Reading an antibody interface on a YCII-related domain

The binder covers a largely helical patch on a YCII-related domain-containing protein from Actinomycetaceae. One helical stretch, mixing small and aliphatic side chains with charged ones, supplies most of this surface, with a second helix and a strand at its margins. Every structure and outcome here is computed, so the effects are plausible predictions that no experiment has checked.

Target: MSTFAVIYTYDPAQTALTTEVRPRHREFLKMLFDKGALKASGPMAGGRALIVVDAESENKARELLADDPFNKAGVLANVEIAEWTVIYGPWA

Starting antibody Fv: VH: EVQLVQSGAEVKKPGESLRISCKGSGYIFTDYYIEWVRQMPGKGLEWMGDIYLFDSETNYSPSFQGHVTISADKSISTAYLQWSSLKASDTAMYYCARDSEDIGTSFAYWGQGTLVTVSS VL: DIVMTQTPLSLPVTPGEPASISCKSSQSLLHEFDGINYVTWYLQKPGQSPQLLIYWGSNRASGVPDRFSGSGSGTDFTLKISRVEAEDVGVYYCQNSQYYPLTFGQGTKLEIK

The predicted pose of the binder on its target:
Amino acid sequence: MSTFAVIYTYDPAQTALTTEVRPRHREFLKMLFDKGALKASGPMAGGRALIVVDAESENKARELLADDPFNKAGVLANVEIAEWTVIYGPWA
Amino acid sequence: EVQLVQSGAEVKKPGESLRISCKGSGYIFTDYYIEWVRQMPGKGLEWMGDIYLFDSETNYSPSFQGHVTISADKSISTAYLQWSSLKASDTAMYYCARDSEDIGTSFAYWGQGTLVTVSS
Amino acid sequence: DIVMTQTPLSLPVTPGEPASISCKSSQSLLHEFDGINYVTWYLQKPGQSPQLLIYWGSNRASGVPDRFSGSGSGTDFTLKISRVEAEDVGVYYCQNSQYYPLTFGQGTKLEIK
């Protein structure tokens, strides 16, 4: 089990649709949080969001987020995923 | 039961400031957007802007950008629409609305409206 | 900005007869990625706040009678009432729900003749 940092970059041409979908996205993340898979999430400057999850691999982290309503609505211009070694943090 | 209760009618003069309110109840206030919609006398609906109560991010219609301020006080589950200097053309009914449970740009719940009259 | 153009603007109807309202958008509101038309319909009864009727072009909101239906795709959308009742009197609005600024049609006033 490893920690992964996931950065969403929103498509700036889809701002209203991102707003439309955001309530469903928040419910999706709440479900992952309640199951213990999501460790943190929140918006970042520049039309982005950080999502921190635990998964057995990068492919599993990607699979965990595949059903995110943002992915299904096509409002993400980019999704970056990297394994993150946590040195300091409340879950380290 | 989801409810949005707006502040009472206002009669103002041009140049005066005004803040009207929209208090939400029966749901988790910070999970949703509050939308503001203007209806001028005898006219249709106009979207003014919204605020996401989770982080207080706002979106404004270009027609209202710089003329109104949308804000909120999460501790009392209340959103605000504010003018620093009213014009006679601001005479209208103002509604607040909340999105559907799953749909952020379709407005399922509406306040009763606040009538603002601006006359000299 | 997306212009939503409604026709007719005034719609007198005999009770029990069907009604149809057209809404045309200045650009497509079909989001091809998910296949959804982001168009919303509202009814504002006399002296009342608006109420949600249809979302995503054709989905009825909770509590809306099945005599109301939405259809269309792309730039052309229709709200139909299969059998008008007296309680259906009011002004109907379509809304662009896909692009900021969110925009409404001019409204169609439905009244009993």

Residues are numbered sequentially along each chain. Those labelled heavy or light belong to the antibody, and all others to the target. Each mutant is compared with the template, the best design so far.

Light Y99R is predicted to be detrimental to binding relative to the template. The tyrosine only grazes Ala13 and Ala16, yet with arginine the model cannot place the antibody reliably. Such slight contacts explain little, though the ring may support its own loop.

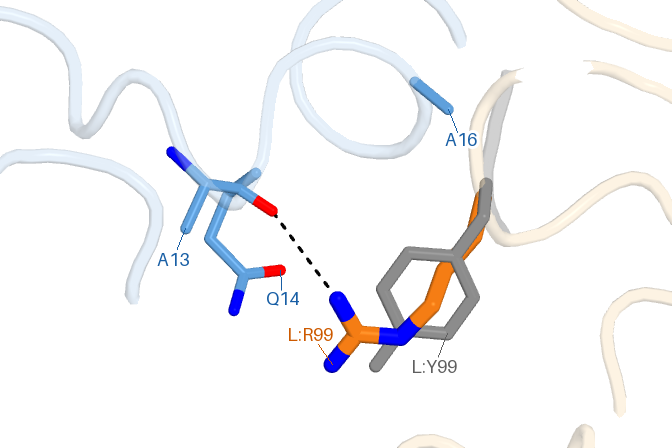
Light Y99R near Ala13, Gln14 and Ala16, with the old side chain gray, the new one orange and target residues blue, as in all the close-ups. These views use one predicted model apiece and draw its polar contacts as dashes; the text goes by what most predictions agree on, which may be fewer bonds.

Predicted binding after light Y100W is greatly reduced. The tyrosine lies against Thr15, Ala16 and Thr19 and hydrogen-bonds to Thr19, whereas the mutant has no dependable pose. Tryptophan is bulkier and lacks the hydroxyl, so aromatic character alone seems insufficient here.

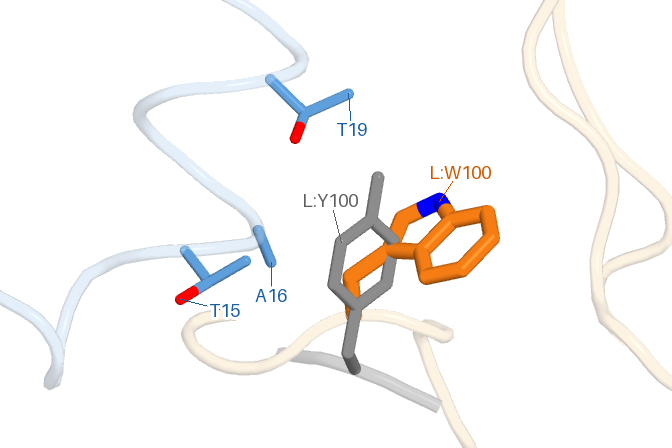
Light Y100W with Thr15, Ala16 and Thr19.

The light H31L mutant is expected to lose much of its affinity. The histidine rests against Leu17 and hydrogen-bonds to the backbone of Ala73, linking the two helices. Leucine could offer nonpolar contact but no side-chain hydrogen bond, which may be why its docking is uncertain.

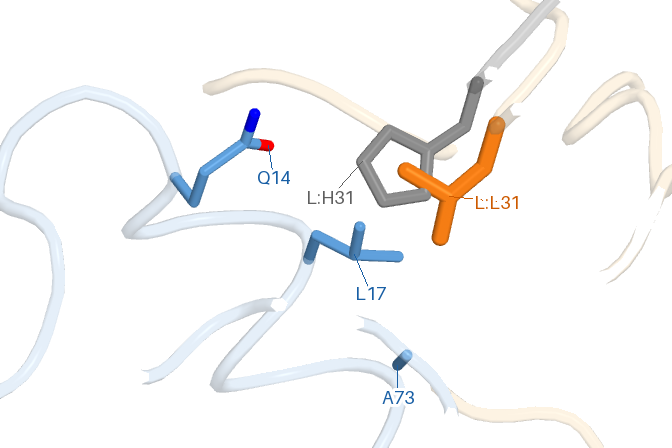
Light H31L, overlaid on the template's pose, with Gln14, Leu17 and Ala73.

Given heavy Y52R, the antibody is predicted to bind far worse. The tyrosine lies along Arg22 and Arg26 and hydrogen-bonds to the latter. No convincing complex emerges with arginine, presumably because it brings positive charge to an already positive patch.

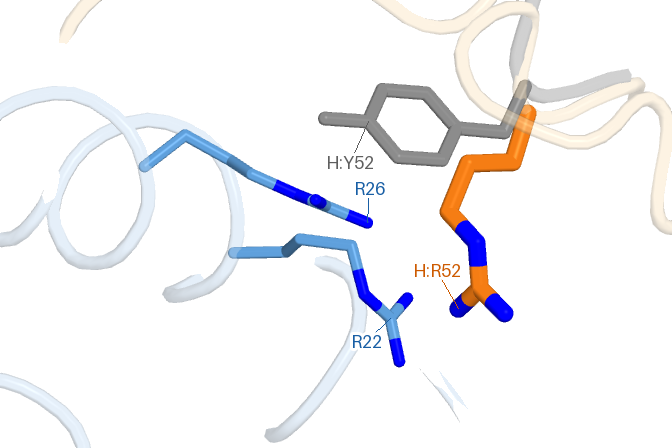
Heavy Y52R, overlaid on the template's pose, with Arg22 and Arg26.

Light Y38K is a large setback for predicted binding. The ring covers Leu17 and Glu20, while the lysine mutant has no well-defined placement. Lysine could in principle pair with Glu20, but a flexible chain is probably a poor substitute for that broad, flat surface.

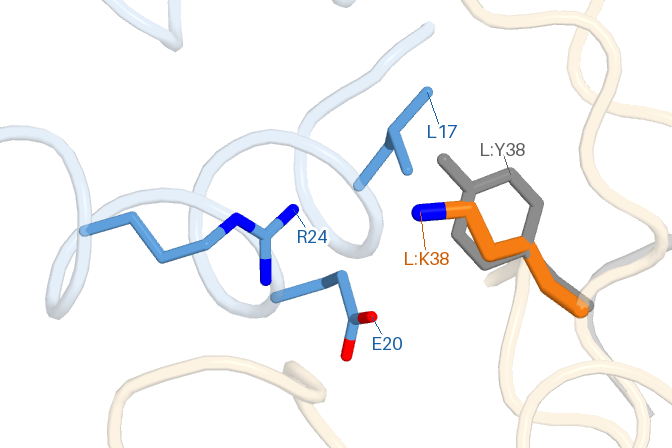
Light Y38K, overlaid on the template's pose, with Leu17, Glu20 and Arg24.

Heavy T105N is expected to be neutral for binding. The threonine touches Glu20 and hydrogen-bonds to it through both backbone and side chain. Asparagine keeps the contact and the backbone bond but turns its side-chain bond to the backbone of Ala16. The trade appears even, and the template keeps threonine.

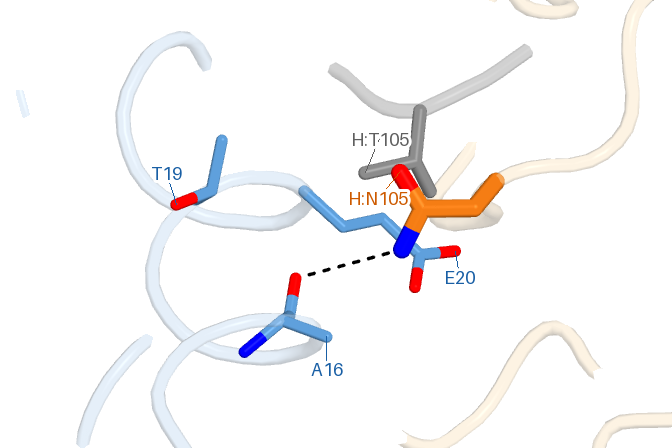
Heavy T105N with Ala16, Thr19 and Glu20.

Computed binding after heavy I103M is reduced. The isoleucine leans on Glu20, and with methionine the pose becomes doubtful. A longer nonpolar chain may sit awkwardly beside this charged surface, though the contacts do not settle the cause.

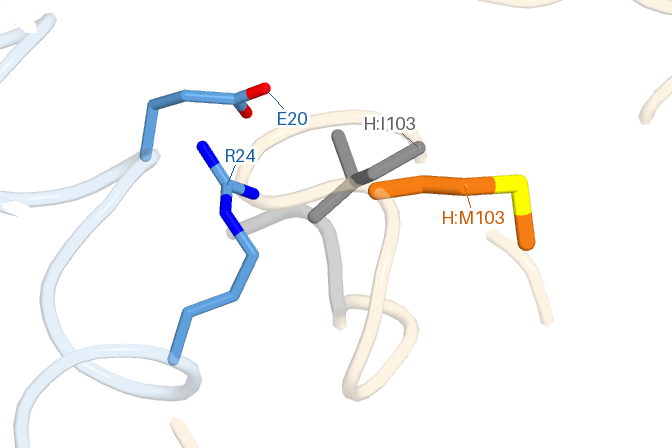
Heavy I103M, overlaid on the template's pose, with Glu20 and Arg24.

The light F33K mutant is predicted to gain substantial affinity. Phenylalanine contacts Lys72, Ala73 and Gly74, while lysine retains only Ala73 and Gly74. No new bond at this residue explains the gain, although a charged side chain may suit the edge of the interface better than a hydrophobic ring. This mutant becomes the template.

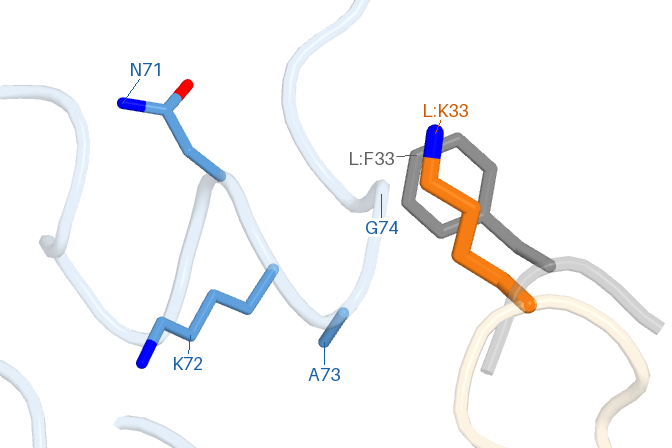
Light F33K with Asn71, Lys72, Ala73 and Gly74.

With heavy T105Y, the antibody is expected to bind much worse. In the current template the threonine nestles against Thr19 and Glu20; tyrosine meets Ala16 and Glu20, and the pose shifts. Hydrogen bonds disappear from heavy Tyr33 to Thr19, from the heavy Asp102 backbone to Arg24, and between the backbones of heavy Gly104 and Glu20. Heavy Asp99 also comes close to the like charge of Glu20. Since asparagine is tolerated, I read this as too much bulk.

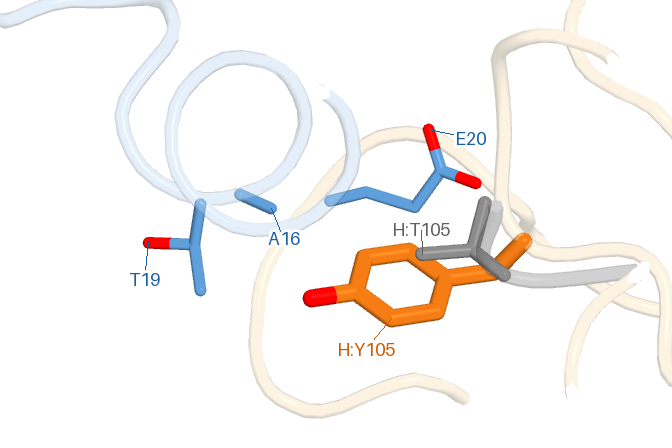
Heavy T105Y with Ala16, Thr19 and Glu20, the old binder overlaid on the new pose.

Light Y100N is a setback in the model. Asparagine still touches Ala16 but gives up the tyrosine's contact with Thr15 and its hydrogen bond to Thr19. Taken with the tryptophan mutant, this suggests that the site needs tyrosine's particular shape and reach.

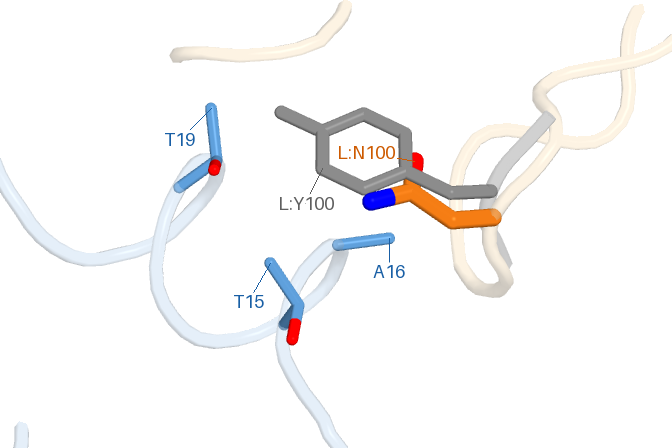
Light Y100N with Thr15, Ala16 and Thr19.

Light Y38N is predicted to be very detrimental to binding. The ring over Leu17 and Glu20 is gone, and the model again fails to settle on a complex. Charged and neutral polar replacements both fare badly, which points to the ring itself.

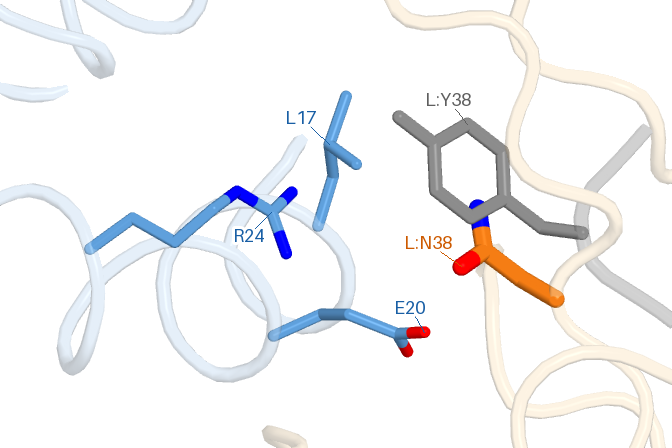
Light Y38N with Leu17, Glu20 and Arg24.

Modelled binding after light S97D is sharply reduced. The serine only brushes Glu20, but the aspartate mutant cannot be positioned with any certainty. An added negative charge near that glutamate is a plausible cause.

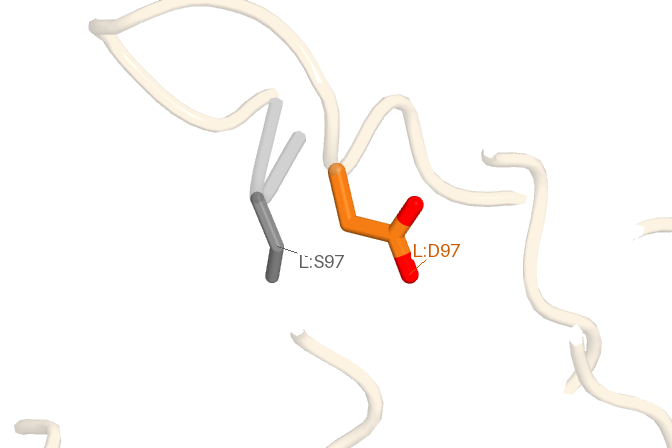
Light S97D, with no target residue close enough to be drawn.

The heavy E101W mutant is expected to lose a great deal of affinity. The glutamate has just a glancing contact with Pro23, and tryptophan leaves the pose unresolved. That contact cannot account for so large an effect; the indole may disturb the CDR-H3 loop.

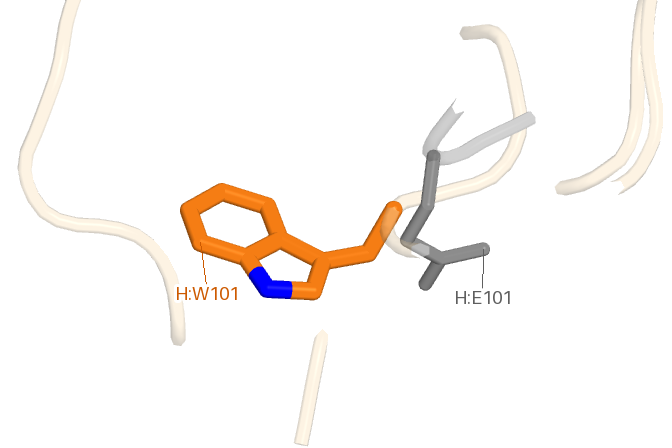
Heavy E101W, overlaid on the template's pose, with no target residue close enough to be drawn.

Given heavy F54V, the antibody is predicted to bind better. Phenylalanine touches Arg26 and Pro43, whereas valine keeps only Pro43. The smaller side chain may leave Arg26 more room for polar partners while still matching the nonpolar proline. Valine joins light Lys33 in the template.

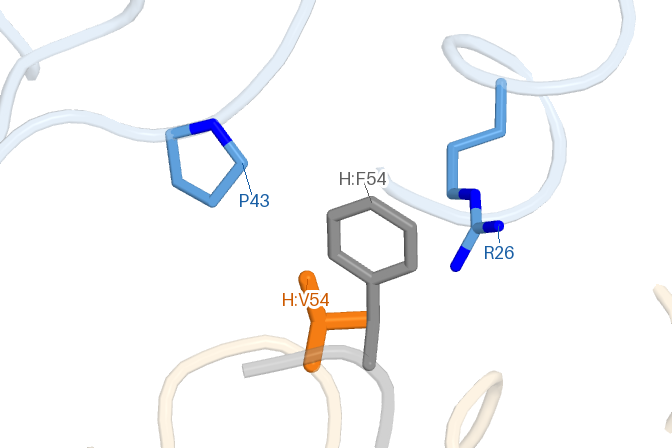
Heavy F54V with Arg26 and Pro43.

Heavy I103S is a predicted improvement. By now the isoleucine merely skims Glu20, Pro23 and Arg24, while serine makes a hydrogen bond to Glu20. Together with the methionine result, this suggests that a short polar group suits the spot better than a hydrophobic one. Serine is carried forward.

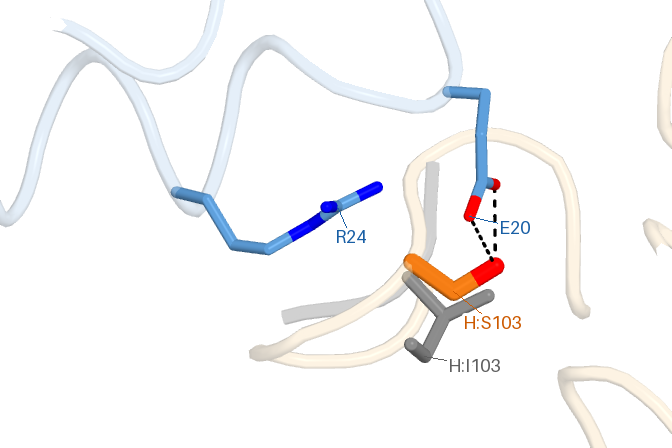
Heavy I103S with Glu20 and Arg24.

Heavy Y33D is likely neutral relative to the template. The tyrosine contacts Thr19 and hydrogen-bonds to it and to Arg22. Aspartate replaces these interactions with a salt bridge to Arg22, and the backbone of heavy Thr30 picks up a hydrogen bond to Arg26. Gains and losses seem to cancel, and tyrosine stays.

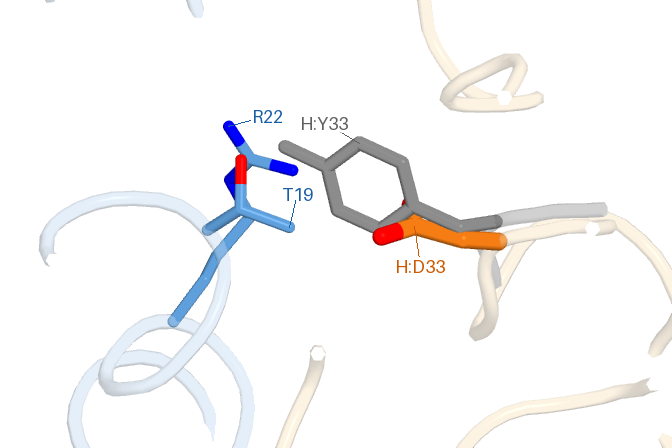
Heavy Y33D with Thr19 and Arg22.

The best design overall carries light F33K, heavy F54V and heavy I103S. It is predicted to bind far better than the starting antibody, and its interface is modelled with confidence.

Final design: VH: EVQLVQSGAEVKKPGESLRISCKGSGYIFTDYYIEWVRQMPGKGLEWMGDIYLVDSETNYSPSFQGHVTISADKSISTAYLQWSSLKASDTAMYYCARDSEDSGTSFAYWGQGTLVTVSS VL: DIVMTQTPLSLPVTPGEPASISCKSSQSLLHEKDGINYVTWYLQKPGQSPQLLIYWGSNRASGVPDRFSGSGSGTDFTLKISRVEAEDVGVYYCQNSQYYPLTFGQGTKLEIK

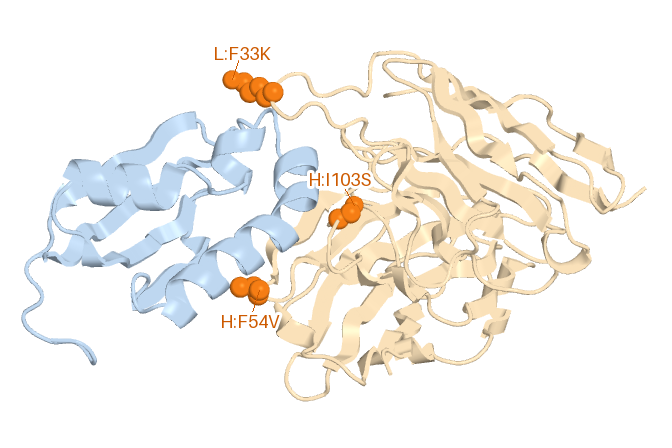
The final complex, with the target pale blue, the binder pale orange and side chains that differ from the start as orange spheres.

The predictions favor a binder organized around Glu20. In the final model it hydrogen-bonds with heavy Ser103, the backbone of heavy Gly104 and light Trp56, while the backbone of heavy Asp102 holds nearby Arg24. Heavy 103 does best with a short hydrogen-bonding side chain, and heavy 105 with a compact polar one, threonine or asparagine.

Along the same helix, the model prefers the original rings: light Tyr100 reaching Thr19, light Tyr38 covering Leu17 and Glu20 and bonding to Arg24, and light His31 linking Leu17 to Ala73. Arg22 and Arg26 are served by tyrosines and acids. Heavy Tyr52 lies across them, heavy Asp31 forms a salt bridge with Arg26, and heavy 33 accepts tyrosine or aspartate. At the margins, valine at heavy 54 and lysine at light 33 are favored over phenylalanine.

The computed results argue against positive charge facing the arginines, an acid at light 97 near Glu20, and bulky replacements in CDR-H3. They also advise caution at light 99 and heavy 101, where side chains that hardly meet the target still appear to matter.